The starting design is a nanobody that lies against a STAS/SEC14 domain-containing protein from Hymenobacter, mainly through its CDR3 loop. The structures described here, and all effects on binding, come from computational prediction and have not been measured.

Target sequence: MASSSRLDIQYRPDLDVLTVRWLDALHPSLFQDDYHTILAQARTHNTTRWLIDVRRRPHPTPEMAAWAANVWLPQVVAALVPRRARLAYLISPSREEALRASPSLQNSVKAASNPNRGYDVAIFNNEGEANTWLLAE

Starting nanobody, numbered sequentially rather than by an antibody scheme: EVQLLESGGGLVQPGGSLRLSCAASGRTLSNDDMAWFRQAPGKERELVSEIKADGGTNYADSVKGRFTISRDNSKNTLYLQMNSLKPEDTAVYYCNAWDMGRGGIRAYWGQGTLVTVSS

The two are predicted to dock like this:
């Protein structure tokens, strides 16, 4: 168990799911440490099913988002080869509304969903549906 | 359970034609953006063509004028008509559906169908 007042990480052995929830992160300077902690837990449990609850996560800066996409996610892929990670993002209703209204944001999600990246991504506003998708197959 | 099933691939000579189909089950495709991607040996998967839910289409420059994407919502099926095929079109072709429906945003992928263009 690797939890703090800012970040709750739980492994569900009954589901083989790593659940990551930002609770209220007021310290953006710790952003990379959060992601390294998540990766360490994924390596410990060797799990490919990830529920990533960003409903309360502060919006990352563009630099933080680029680092996660270009540095951190490749590390996730490398740690789990030859298996593929499934990443279910749980977003707030306001974030979903913004996504549905913006072709630019939609194009970014489509690009991140390219199967050549070595992982699968889906975005949900309902945790039950996210878990259903993670457990499918 | 949503499934996308590609068919229509095969071996064809340069200059020939093939029509790919992608039949969906478990969901109605009419509100999805749909696309064909391809992946040649040793290369990254690339977008070939897309058709938006509103009917708009887009094509990679390498296939414009030769390939036509279409959908038949009554059959829940996506098509790719491929004419004037060239050896560089040889690839596994994948169907993609982009679901922006209520309750989540997600992609669906088929298993692929092999197209080989060779003398």
């Amino acid at each position: 168990m690797a939890s703090s007042s800012r970040l709750d990480i739980q492994y569900r052995p009954d589901l083989d799911v790593l659940t990551v929830r930002w609770l209220d992160a007021l310290h953006p300077s710790l952003f990379q440490d959060d992601y390294h902690t998540i990766l360490a837990q994924a390596r410990t449990h060797n799990t490919t099913r990830w529920l990533i609850d960003v409903r309360r996560r502060p919006h990352p800066t563009p630099e933080m988002a680029a680092w996660a996409a270009n540095v951190w996610l490749p590390q996730v892929v490398a740690a789990l080869v030859p298996r593929r990670a499934r990443l279910a993002y749980l977003i707030s209703p306001s974030r979903e509304e913004a996504l549905r209204a913006s072709p630019s944001l939609q194009n970014s999600v489509k690009a991140a969903s390219n199967p050549n990246r070595g992982y699968d991504v889906a975005i949900f506003n309902n945790e039950g549906e996210a878990n259903t998708w993670l457990l499918a197959e | 359970e949503v499934q996308l099933l590609e068919s229509g691939g095969g071996l064809v000579q340069p200059g020939g034609s093939l029509r790919l189909s992608c039949a969906a089950s478990g969901r109605t495709l009419s509100n999805d953006d749909m696309a064909w991607f391809r992946q040649a040996p040793g290369k990254e998967r690339e977008l070939v063509s897309e058709i938006k839910a509103d009917g708009g289409t887009n094509y990679a420059d390498s296939v414009k004028g030769r390939f036509t994407i279409s959908r038949d919502n009554s059959k829940n099926t996506l098509y790719l008509q491929m004419n004037s095929l060239k050896p560089e079109d040889t690839a596994v072709y994948y169907c993609n559906a982009w679901d922006m429906g209520r309750g989540g945003i997600r992609a669906y992928w088929g298993q692929g169908t092999l197209v080989t263009v060779s003398s």

In CDR3, W98 rests on the target's helical residues V109 and K110, M100 touches its R100 and Q106, and both M100 and G101 make backbone hydrogen bonds to that arginine. The binder's I105 lies against target L99 and pairs backbone to backbone with I123 in a target strand, while the binder's R106 covers neighbouring A122 and F124. Outside CDR3, the nanobody's D33 forms a salt bridge with target K110, its K52 brings a like charge near that lysine, and framework residues R45 and W109 meet target P115.

The first trial, W98L+G104P in CDR3, strengthens the predicted interaction. The smaller leucine keeps contact with target K110 and exchanges V109 for Q106. Proline settles on target F124, which glycine only grazed, and may also stiffen the loop. The binder's N96 and A107 gain contact with K110, although its R45 leaves target P115. Neither substitution can be credited alone, and the pair becomes the working design.

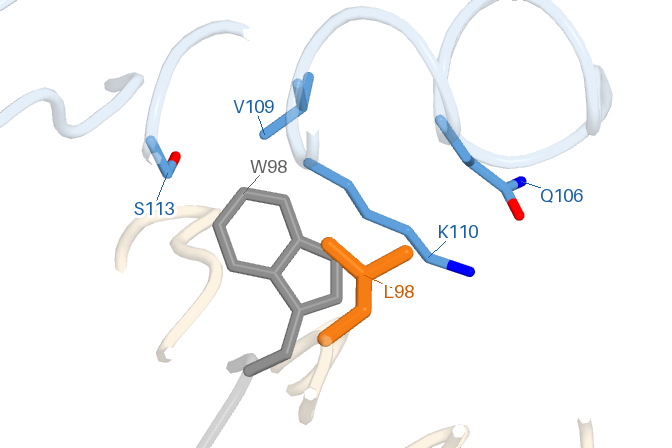
W98L beside target Q106, V109, K110 and S113, with the old side chain in gray, the new one in orange and target residues in blue. In every panel, a dashed line is a polar contact in that particular model; the discussion ignores those that don't recur across predictions.

For A107N, the predicted outcome against the working design is a large loss. The CDR3 alanine sits against target K110, whereas the asparagine variant cannot be placed reliably on the target. A larger, polar side chain plausibly fits badly in this close approach, so alanine stays.

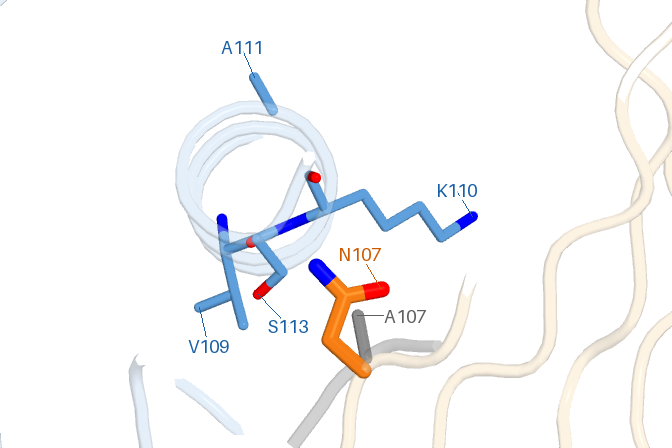
A107N overlaid on the earlier pose, with target V109, K110, A111 and S113.

Predicted binding goes up with T28S+M100L. Position 28, in CDR1, has no lasting target contact with either residue. In CDR3, leucine retains methionine's backbone hydrogen bond to target R100 and its contact with Q106, but no longer packs against the arginine. The contacts do not explain the gain or divide it between the substitutions. Both are carried forward.

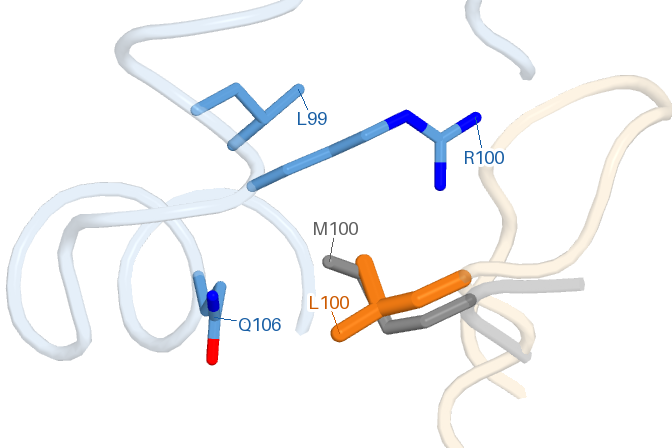
M100L with target L99, R100 and Q106.

The A53S trial leaves predicted affinity about flat. Neither alanine nor serine at this CDR2 position engages the target steadily, so the added hydroxyl has no evident partner there. The working design is unchanged.

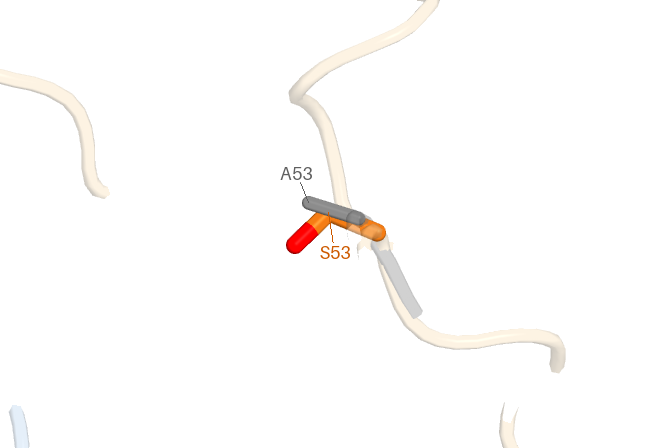
A53S, with no target residue near enough to be drawn.

With N96D+I105W in place, predicted binding falls sharply. In the working design, N96 lies against target K110, and I105 touches target L99 and R100 while pairing with the backbone of I123. The variant has no dependable pose. Tryptophan may be too bulky beside the strand, or aspartate's charge may be costly to bury, and the pair is dropped.

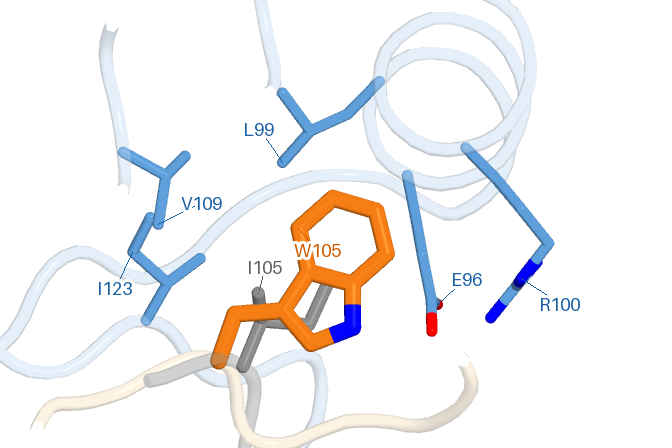
I105W among target E96, L99, R100, V109 and I123.

In the L100Q+G103E variant, the modelled interaction is greatly weakened. The binder loses the leucine that rests on target Q106, and acquires a charged side chain where glycine just brushed target R100. Without a trustworthy pose, the lost hydrophobic surface and the reduced loop flexibility are both only possible causes. Neither substitution is kept.

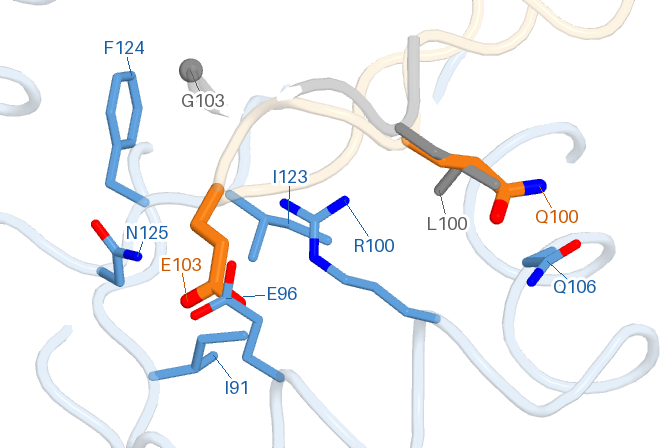
L100Q+G103E overlaid on the earlier pose, with target residues including E96, R100, Q106, I123 and F124.

The predicted result for N31G+D54G is essentially no change. These CDR1 and CDR2 positions make no consistent target contact before or after. Elsewhere, the binder's E50 gains a salt bridge with target K110 and its A107 loses a contact with target V109, to no net benefit. The working design stands.

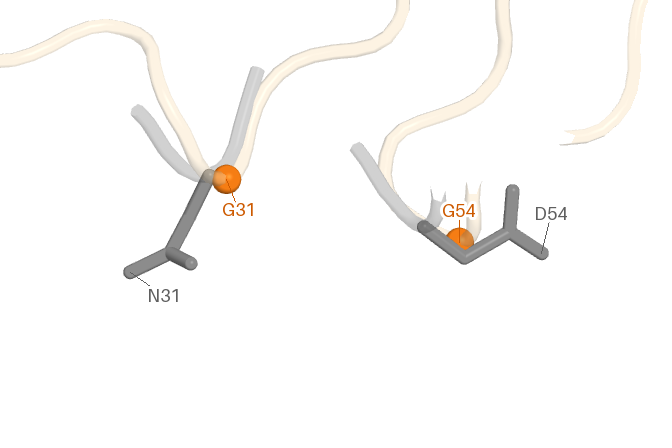
N31G+D54G, with no target residue close enough to show.

Predicted binding also stays about level with G103S. The serine forms a hydrogen bond with target E129, and the binder's P104 reaches target A122, but G101 gives up its backbone bond to target R100. These changes may offset one another, and glycine is retained.

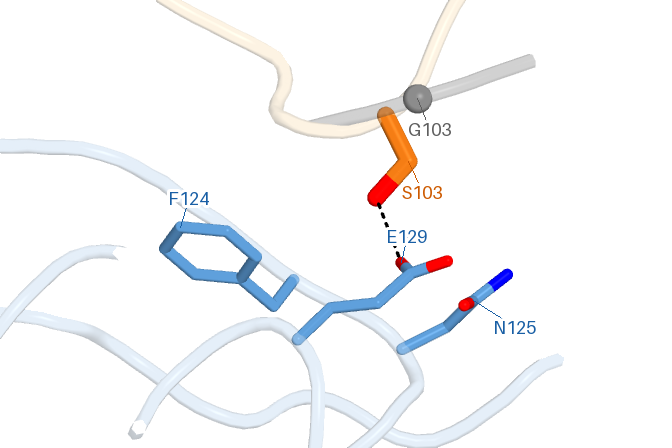
G103S with target F124, N125 and E129.

The G101N+A107G trial lowers predicted affinity. Asparagine only skims target R100, to which glycine made a backbone hydrogen bond. At binder position 107, removing the methyl group trades contact with target V109 and K110 for a backbone bond to S113. The binder's E50 again forms a salt bridge with K110, and its L98 reaches V109, but these gains apparently fail to compensate. The pair is set aside.

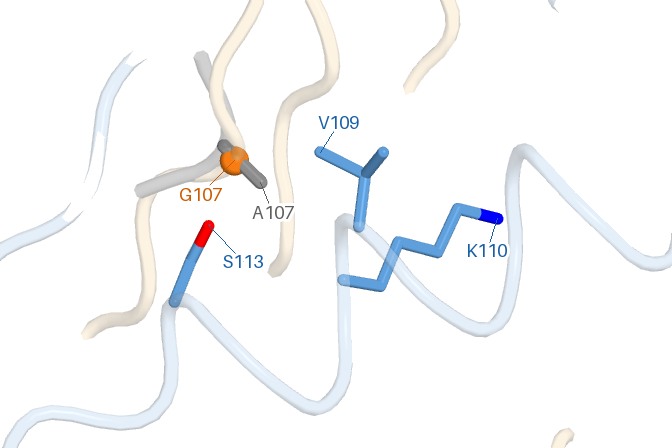
A107G with target V109, K110 and S113.

With L98K+L100M in place, predicted binding drops steeply, and no credible pose emerges. The binder's L98 had lain against target Q106 and K110, and its L100 against Q106. Methionine at 100 was accommodated in earlier designs, so suspicion falls mainly on the lysine, which would replace a hydrophobic contact with a positive charge beside K110. Both leucines remain.

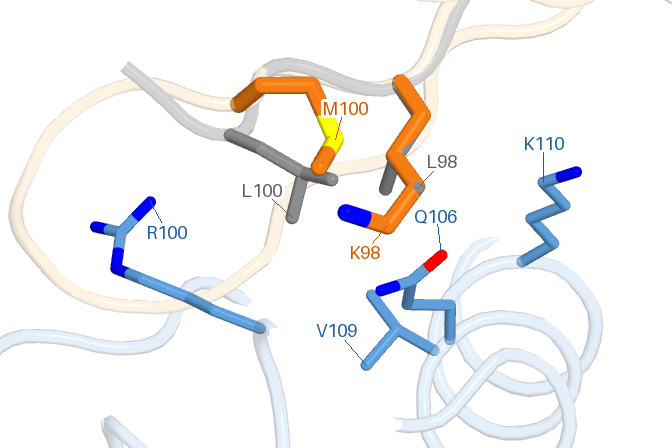
L98K+L100M overlaid on the earlier pose, with target R100, Q106, V109 and K110.

In the E50V+L98V variant, the predicted interaction is much weaker, and the pose is again uncertain. E50, in CDR2, is only marginally in touch with target K110, but valine removes a complementary charge nearby. At binder position 98, the shorter side chain may not reach target Q106 and K110 as leucine does. The effects cannot be separated, and neither substitution is adopted.

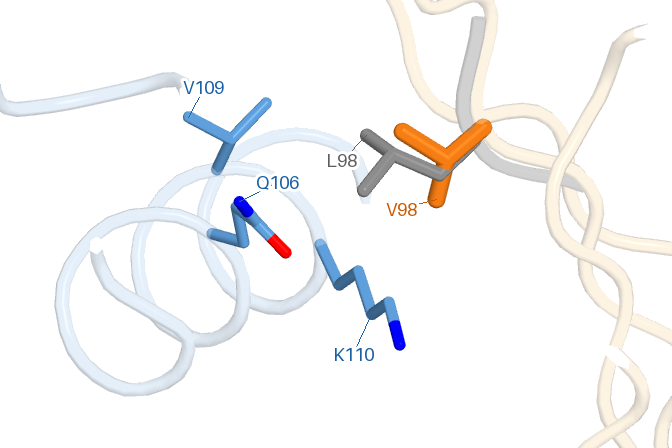
L98V overlaid on the earlier pose, with target Q106, V109 and K110.

For P104R, the computed outcome is roughly even. Arginine lies against target F124 just as proline does, presumably through the aliphatic part of its side chain. Proline's ring therefore seems dispensable here, although the working design keeps it.

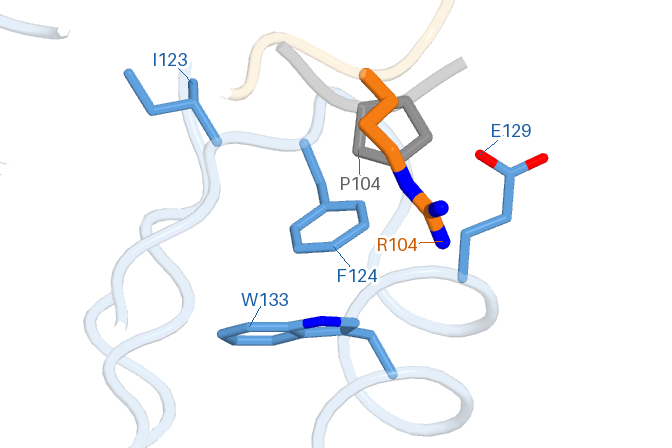
P104R with target I123, F124, E129 and W133.

Predicted binding goes down with L100W+P104F. Tryptophan spreads over target L99, R100 and Q106 but lacks leucine's backbone bond to the arginine, while phenylalanine stays on target F124. The binder's G103 gains a backbone pairing with target N125, yet G101 and I105 lose their hold on target R100, and A107 leaves target V109. The larger rings may displace the loop from its better fit, and they are discarded.

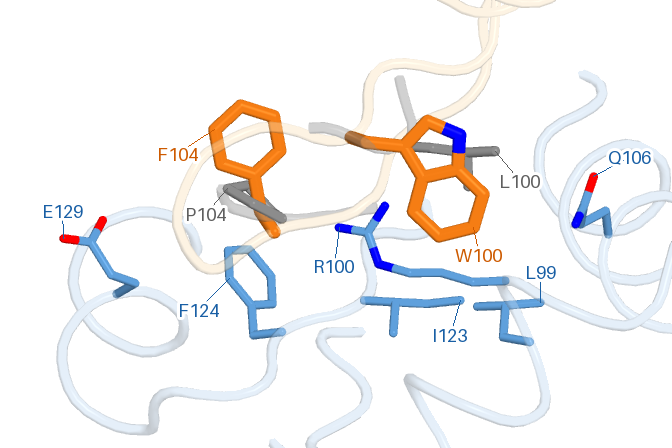
L100W+P104F with target L99, R100, Q106, I123, F124 and E129.

The N96D+L100K trial brings a severe fall in predicted affinity and yields no reliable pose. Aspartate might be expected to suit target K110, against which the binder's N96 rests, yet both variants containing it fare badly, each with a second substitution. Here, lysine also replaces the leucine on target Q106 and could be repelled by target R100. The working design is retained.

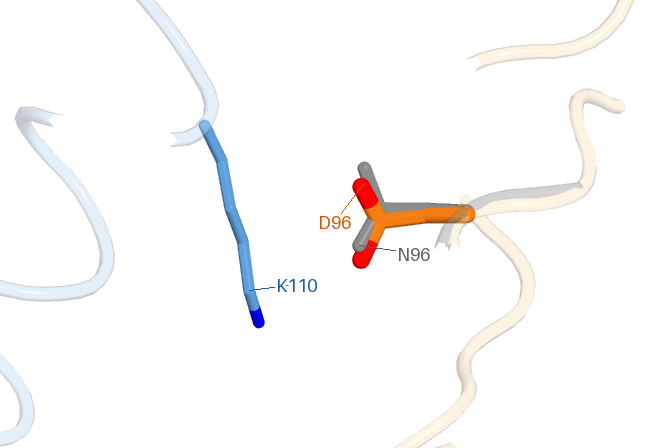
N96D overlaid on the earlier pose, with target K110.

With D99N in place, predicted binding rises. This CDR3 position has no stable target contact as either residue, so the effect appears indirect, perhaps through loop shape or the loss of a negative charge. The binder's P104 now reaches target W133, and its I105 moves from target L99 and R100 onto E96 and I123. The gain comes despite the loss of G101's backbone bond to the arginine, and D99N joins the working design.

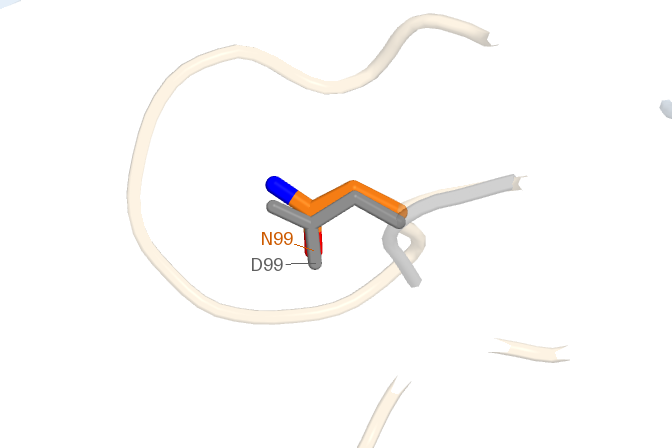
D99N, with no target residue within drawing range.

In the L98F variant, the predicted interaction is weakened. Leucine by now touches target Q106, V109 and K110, whereas phenylalanine misses Q106 and the pose shifts. The binder's D33 regains its salt bridge with K110 and its R45 returns to target P115, but F37 and N96 leave K110, and P104 leaves target W133. This resembles the starting arrangement with tryptophan, suggesting that an aromatic ring here seats the nanobody less favourably. Leucine stays.

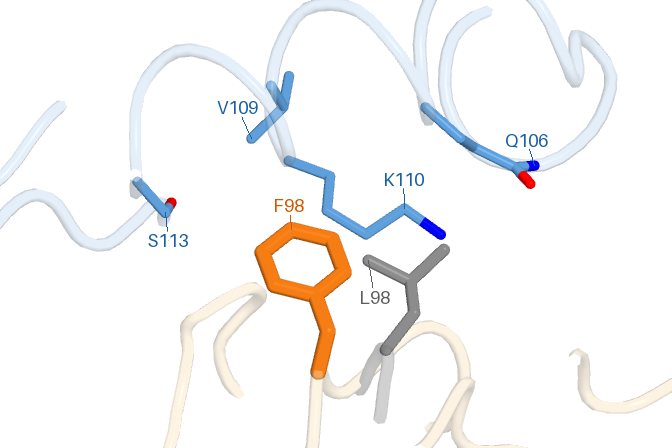
L98F with target Q106, V109, K110 and S113.

For I105V+A107W, the predicted outcome is a heavy loss, with no pose that can be trusted. The binder's I105 had nestled against target E96 and I123, while its A107 touched target K110 and made a backbone bond to S113. Valine may underfill the first site, but crowding by tryptophan seems the likelier cause, since asparagine alone at 107 was also very damaging. Neither substitution is kept.

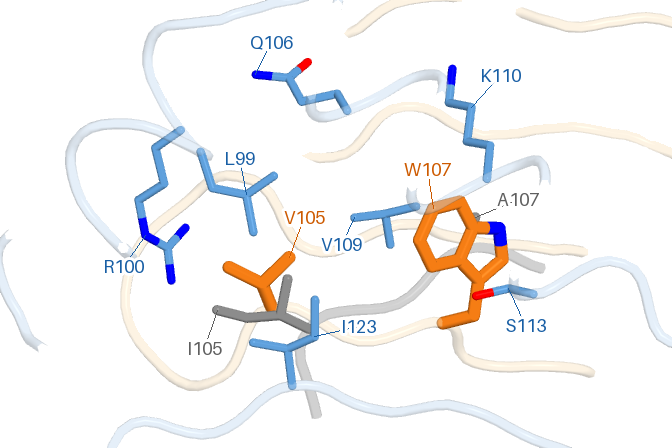
I105V+A107W with target L99, R100, Q106, V109, K110, S113 and I123.

The best design overall carries T28S+W98L+D99N+M100L+G104P. It is predicted to bind far better than the starting nanobody, and its interface is modelled with confidence.

Final sequence: EVQLLESGGGLVQPGGSLRLSCAASGRSLSNDDMAWFRQAPGKERELVSEIKADGGTNYADSVKGRFTISRDNSKNTLYLQMNSLKPEDTAVYYCNALNLGRGPIRAYWGQGTLVTVSS

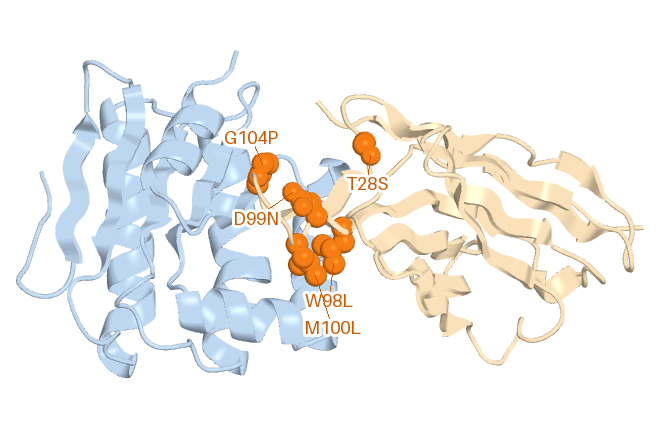
The final complex, with the target in pale blue, the binder in pale orange and the side chains that differ from the start as orange spheres.

The predictions favour a binder that surrounds target K110 with uncharged residues while pairing with the strand at target I123. The nanobody's F37, N96, L98, A107 and W109 all pack around that lysine, with W109 also bonding to its backbone and covering target N114 and P115. Along the target's helical face, medium-sized aliphatic side chains do best: leucine at binder position 98 spans Q106, V109 and K110, and leucine at 100 rests on Q106 while bonding through its backbone to R100. Position 107 favours the small alanine. On the strand side, the favoured design keeps I105 against target E96 and I123, R106 on target A122, and P104 on target F124 and W133, although position 104 also tolerated arginine. Behind these contacts, asparagine is preferred to aspartate at binder position 99.

The clearest substitutions to avoid are asparagine at binder position 107 and phenylalanine at 98, each unfavourable on its own. Lysine or valine at 98, polar or bulky residues at 100, aspartate at 96, replacements for I105, and glycine or tryptophan at 107 also accompany predicted losses, though only in pairs. The changes tried at binder positions 31, 53 and 54 make little difference, and no variant that gains a salt bridge to target K110 is predicted to bind better.